Side-chain replacements in a minibinder against a Vibrio VOC family protein

The binder covers a surface of β-strands and neighbouring loops on its target, a VOC family protein from Vibrio. Serines and threonines share this surface with hydrophobic side chains and lysines. The binder, 84 residues long, meets it with its second and third helices.

Target sequence: MLTINSFVLYVENIHVSQTFYSRLFDCEVTLLSPTFASMPLSHSVKLTLKQSDALTPISMVKGGGAELSLSVADGHQLELVYNKWKEMGVDFIQPPMTSVYGLNFVATDPDKHRIRVFISE

Starting binder: MERALRRFARVPALRPAAQGTLRDLQNLLRAREAVRRRGERYEARGATPAQRAQIRHLEEAEEQGMGLVRDDYLDLRRRYRASQ

Computed backbone of the complex, before any changes:
Amino acid sequence: MLTINSFVLYVENIHVSQTFYSRLFDCEVTLLSPTFASMPLSHSVKLTLKQSDALTPISMVKGGGAELSLSVADGHQLELVYNKWKEMGVDFIQPPMTSVYGLNFVATDPDKHRIRVFISE
Amino acid sequence: MERALRRFARVPALRPAAQGTLRDLQNLLRAREAVRRRGERYEARGATPAQRAQIRHLEEAEEQGMGLVRDDYLDLRRRYRASQ
């Protein structure tokens, strides 16, 4: 059976993205080389940051075509996360609102990769 | 791989990519050794499940990084052979 081992985000500036994700998730993002960093997402799945100008094969695609999607328990927790990220200076393309996802918001990282937070209830 | 990357870097058209790949290789090898040493320190004190999971994550991340370096090396090798 095939399993997903990692998701790779192409980033323009590895250090900017390392700092962003470590603050966003309050987690260590380990820089393993000048163009490559990694953090755990779950037991066996990694989020990997790869500097886009060091890719083989090279990619011209920017972020915005996929998203990281995560849930919180309820609307109170969602508003706490939103306000915390807002205070950190995170950019949002959708504020908290109700849609087909229930109550949710959408943030972006420095390369416009999307991060959606929604309620699990 | 390291000696070959230095040889590829002598070709001006390949030099930036070869030098970058060499830096990545050298850093990943240092990271591999650092992870090994951390794992040994943990085991010397009776490593916890969380510590073993951290080491496993770092080992897998290093292996992924080495795979990317190998892909870069193979691409450079093809380009080098085409230039000879």

Every structure and binding outcome here comes from computation rather than experiment. Replacements are always in the binder, and each mutant is made from, and compared with, the best design so far.

1. Does G65→N, in helix 3, make this a better or a worse binder? A far worse one, by prediction. G65 only grazes the target's F36, and with asparagine there the model cannot place the binder reliably. A plausible reading is that the helix lies too close to the target here to admit the added side chain. Glycine stays.

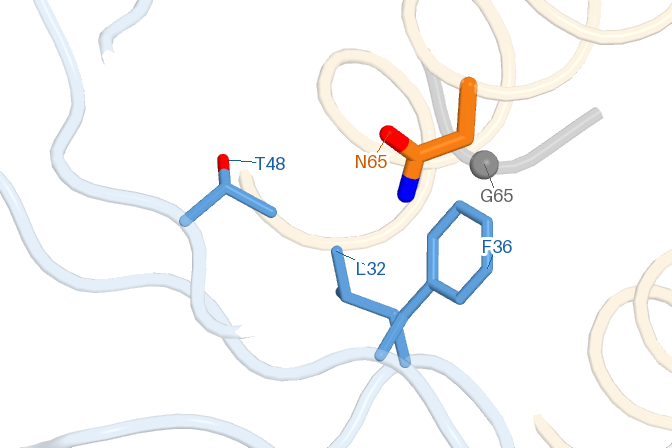
The G65→N site near target L32, F36 and T48, with the old residue in gray, the new one in orange and the target's residues in blue. Each close-up shows one of several predicted models, with close polar atoms joined by dashes; the text follows the consensus of the predictions, so the two can differ.

2. Is N27→A, in helix 2, good or bad news for binding? Good news, with a large predicted gain. Asparagine rests against target S33 and P34, whereas alanine meets only S33. Nearby, binder D24 gains a hydrogen bond to the backbone of target T35, and binder L28 reaches S33. Binder H57 also bonds to target S38, although R23 and Q64 give up some packing. The smaller, helix-friendly residue probably lets its neighbours settle more snugly. A27 is carried forward.

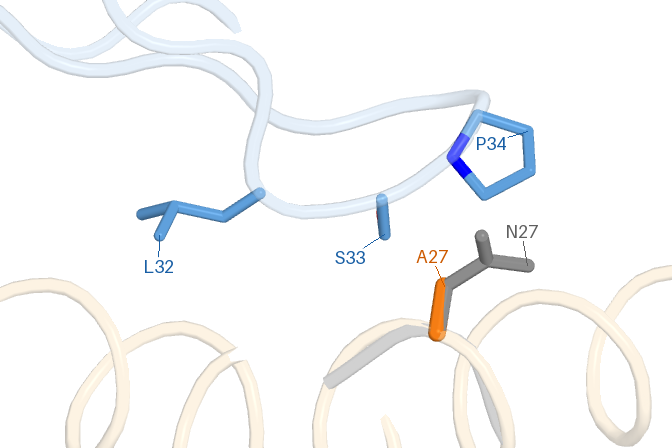
N27→A beside target L32, S33 and P34.

3. What is the binding outcome of D24→H, in helix 2? A large predicted reduction. Aspartate hydrogen-bonds to target S33 and T35, including the T35 backbone. Histidine still bonds to T35 and leans on P34 and T35, but loses S33 and the backbone bond. A compact carboxylate seems to suit these neighbouring hydroxyl groups much better than a bulky ring. D24 stays.

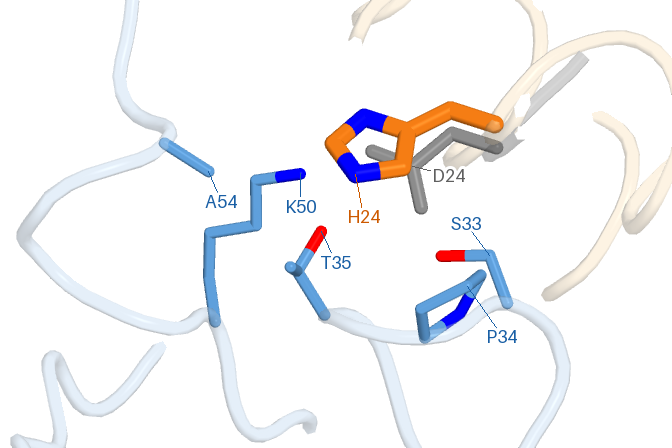
D24→H with target S33, P34, T35, K50 and A54.

4. Does H57→N, in helix 3, give a better or a worse binder? Neither; predicted binding stays comparable. Histidine hydrogen-bonds to target S38 and lies against S38, M39, P40 and K46. Asparagine keeps the K46 contact and bonds instead to the backbone of target S42 and H43, while binder E60 forms a salt bridge with K46. The new polar contacts appear to offset the losses. H57 is retained.

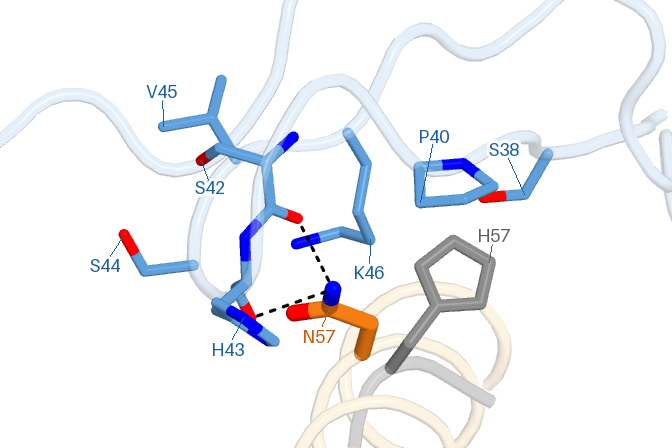
H57→N among target S38, P40, S42, H43 and K46.

5. Is D24→N good or bad news for binding? Very bad news, according to the prediction. Where aspartate bonds to target S33 and T35, the mutant yields no dependable arrangement of the complex, so its contacts cannot be read. Asparagine is nearly the same size, which suggests that size alone does not explain the histidine result. The position probably needs the negative charge or the paired acceptor oxygens of aspartate, which stays.

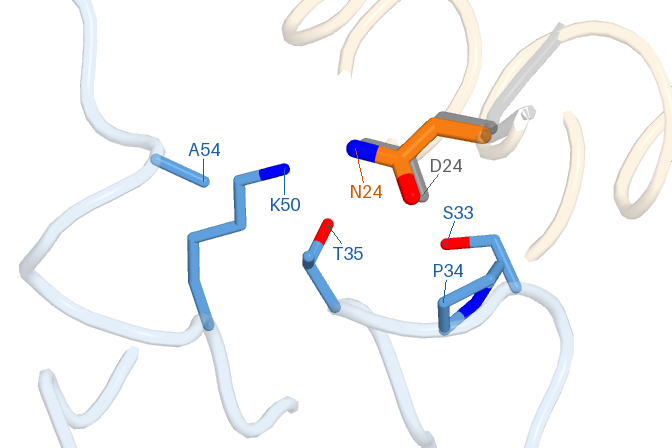
D24→N laid onto the earlier design's pose, near target S33, P34, T35 and K50.

6. What does Q64→Y, in helix 3, do to binding? It sharply reduces predicted binding. Glutamine hydrogen-bonds to target S6 and K46 while lying against F36 and K46. Tyrosine touches V8 and F36 but makes neither bond, and binder D24, L28 and H57 each lose some contact as well. The large ring may both remove a polar anchor and shift the binder. Q64 stays.

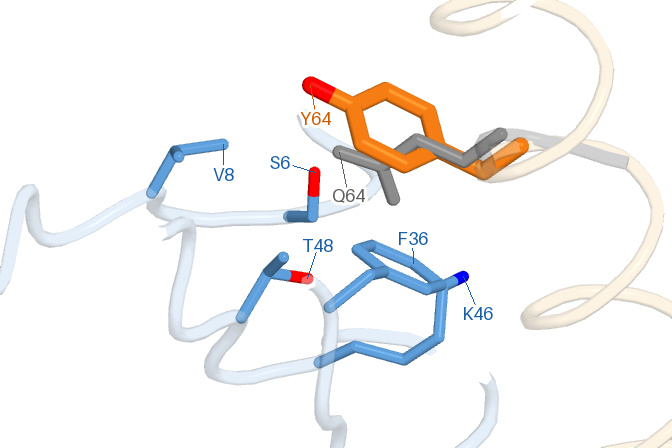
Q64→Y with target S6, V8, F36, K46 and T48.

7. Is the binder better or worse with A27→G? Neither; it is predicted to bind about as well. Alanine sits against target S33, while glycine only brushes L32, S33 and P34. Since losing the methyl group costs little, alanine's advantage over asparagine probably comes mostly from being small. A27 is kept.

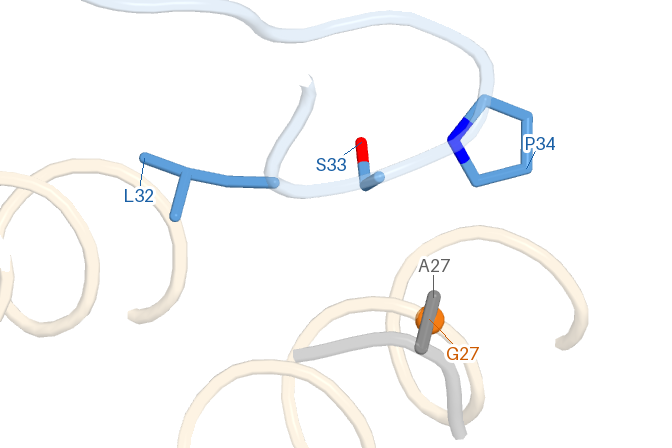
A27→G beside target L32, S33 and P34.

8. Is Q64→F good or bad news for binding? Bad news, with a large predicted loss. No trustworthy placement of the binder emerges, leaving no new contacts to inspect. Phenylalanine cannot reproduce glutamine's hydrogen bonds to target S6 and K46, and, taken with tyrosine, it suggests that an aromatic ring is a poor fit despite the nearby F36. Glutamine remains.

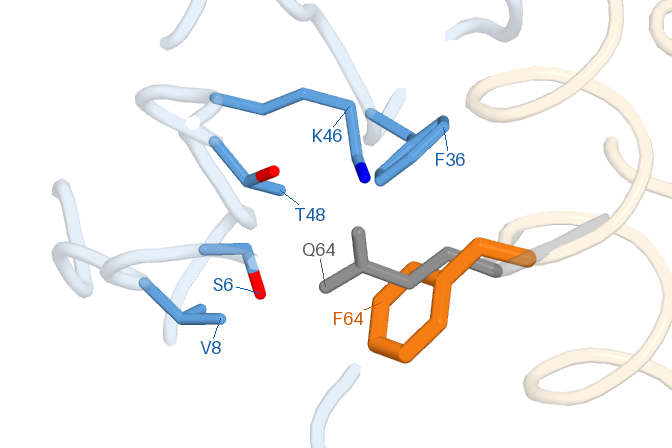
Q64→F near target S6, V8, F36, K46 and T48.

9. What is the binding outcome of Q64→L? A large computed reduction. Leucine nestles against target F36 and T48, but the hydrogen bonds to S6 and K46 disappear. Because leucine is close to glutamine in size, bulk is unlikely to be the whole problem at this position. Hydrophobic contact apparently cannot stand in for the amide, and Q64 is kept.

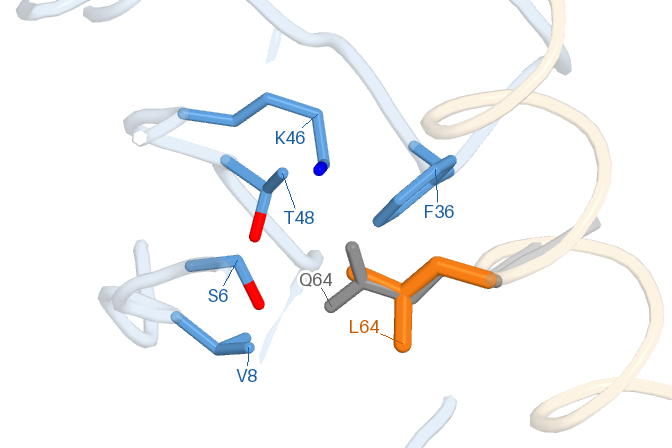
Q64→L among target S6, V8, F36, K46 and T48.

10. Does R23→F, in helix 2, make a better or a worse binder? A worse one, by prediction. Both side chains only skim target P34, so the contacts do not explain the drop. One possibility is that a charged, helix-favoring residue suits this peripheral position better than a hydrophobic ring. R23 stays.

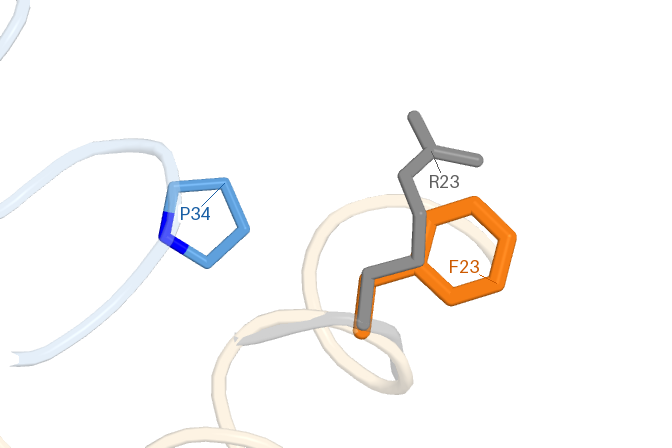
R23→F beside target P34.

11. Is D71→Y, in helix 3, good or bad news for binding? Neither, as modelled. Aspartate hardly reaches target T56, whereas tyrosine lies against T56 and P57. Elsewhere, binder A61 and Q64 lose packing and a hydrogen bond, respectively, with target K46. The added loop contact may be worth little, or those losses may cancel it. D71 is retained.

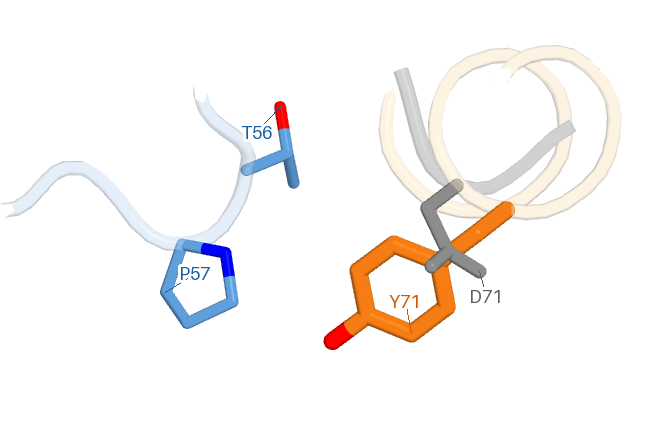
D71→Y next to target T56 and P57.

12. What happens to binding with L28→K, in helix 2? It is predicted to fall steeply. Leucine presses against target L32 and S33, and with lysine the model finds no convincing way to dock the binder. The likely cause is that a hydrophobic pairing of leucines gives way to a charge that is costly to shield from water. L28 stays.

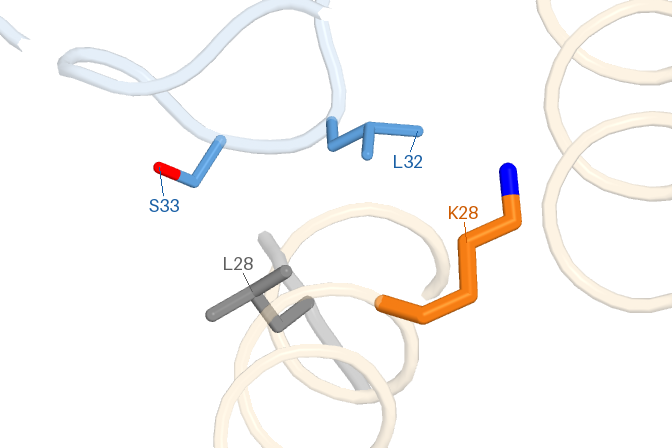
L28→K with target L32 and S33.

13. Is the binder better or worse with Q64→K? Far worse, in the prediction. Lysine touches target S6 and F36 but forms neither of glutamine's hydrogen bonds. An amide can both donate and accept, whereas lysine only donates and brings a positive charge near target K46. Every replacement tried here removes the amide, which is probably their shared weakness. Q64 remains.

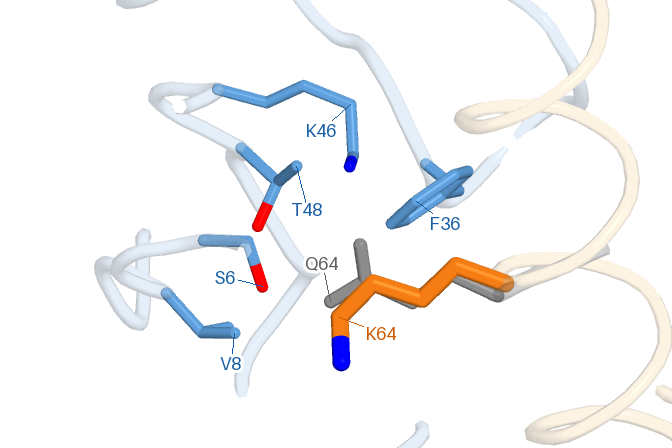
Q64→K near target S6, V8, F36, K46 and T48.

14. Is E60→S, in helix 3, good or bad news for binding? Good news: predicted binding improves. Glutamate makes only glancing contact with target S44 and K46, while serine sits against K46 and hydrogen-bonds to it. Glutamate might seem the natural partner for lysine, but its salt bridge appears only in mutants that bring no gain. The short hydroxyl side chain seems better placed. S60 is carried forward alongside A27.

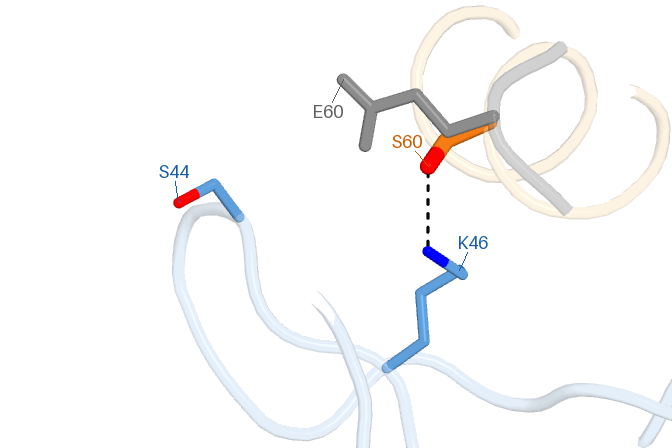
E60→S beside target S44 and K46.

15. What is the binding outcome of L68→Y, in helix 3? A predicted improvement. Leucine contacts target F36 and K50, and tyrosine keeps both while extending to L55 in the adjoining loop. The broader ring probably covers more of the nonpolar surface offered by F36, L55 and the hydrocarbon stem of K50. Y68 joins the best design so far.

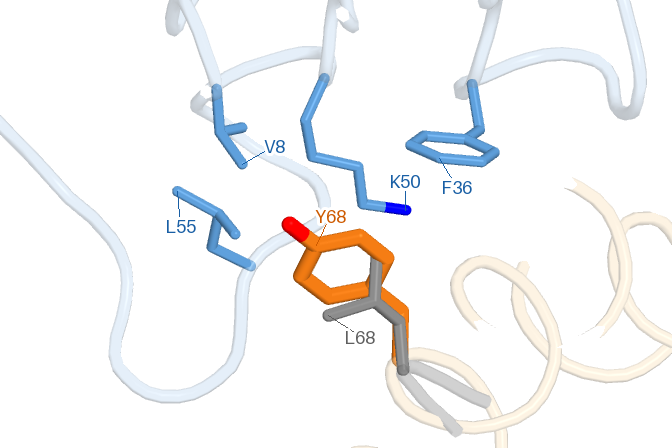
L68→Y with target V8, F36, K50 and L55.

16. Does Y68→F give a better or a worse binder? Neither; the two are comparable in computed binding. Phenylalanine preserves the contacts with target F36, K50 and L55 and adds V8, while binder Q64 loses a hydrogen bond to target T48. The hydroxyl appears dispensable, which points to the ring as the source of the gain over leucine. Y68 is kept.

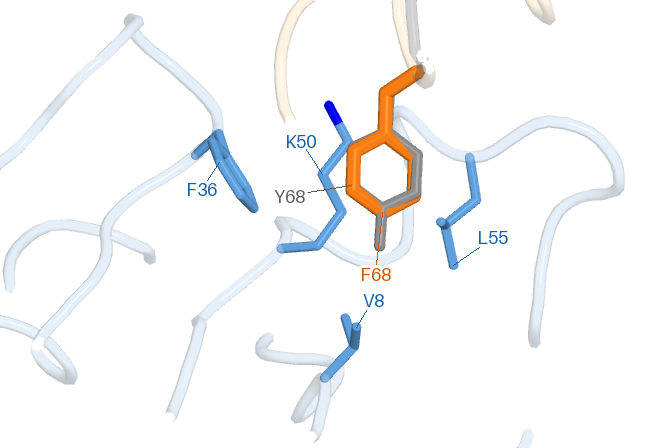
Y68→F among target V8, F36, K50 and L55.

17. Is A50→E, in helix 3, good or bad news for binding? Neither, by prediction. The binder's A50 has no lasting contact with the target, and glutamate makes none either. With no partner to attract or repel, the new charge presumably just meets solvent. A50 stays.

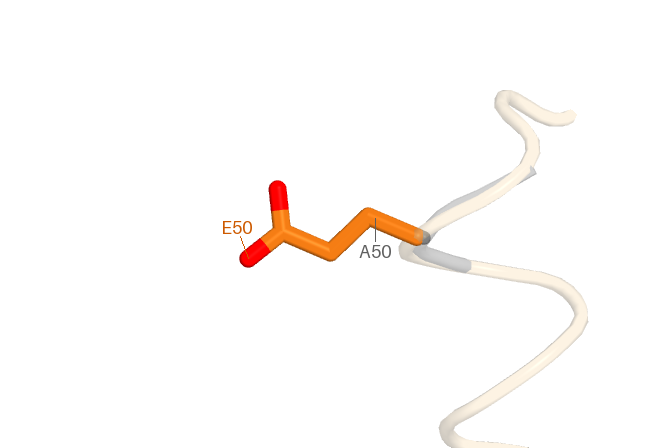
A50→E, with no target residue close enough to be drawn.

18. What does A61→L, in helix 3, do to binding? It greatly reduces predicted binding. Alanine fits against target L32 and K46. Leucine adds S38, but binder L28, L58 and S60 lose their packing with target S33, T30 and K46, respectively. The larger side chain seems to act as a wedge, gaining local contact while lifting other residues away. A61 stays.

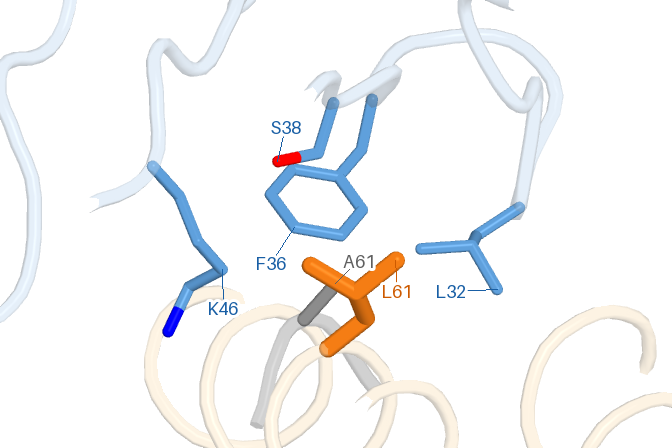
A61→L with target L32, F36, S38 and K46.

The best design overall carries N27→A + E60→S + L68→Y. Its interface is modelled with confidence, and it is predicted to bind far better than the starting binder.

Final sequence: MERALRRFARVPALRPAAQGTLRDLQALLRAREAVRRRGERYEARGATPAQRAQIRHLESAEEQGMGYVRDDYLDLRRRYRASQ

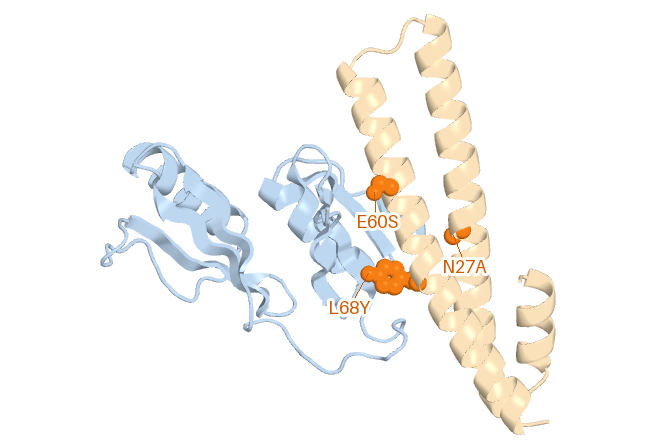
The whole final complex, with the target in pale blue, the binder in pale orange and the side chains that differ from the start as orange spheres.

On helix 2, the predictions favor aspartate at 24 to bond with target S33 and T35, a small residue at 27, and leucine at 28 against target L32. On helix 3, they favor serine at 60 for target K46, glutamine at 64 for target S6, K46 and T48, and an aromatic ring at 68 across target F36, K50 and L55. Binder positions 50, 57 and 71 tolerate the replacements tried. The predictions argue against enlarging the binder's A61 or G65, putting lysine at 28 or phenylalanine at 23, and giving up the carboxylate at 24 or the amide at 64, even for a side chain of similar size.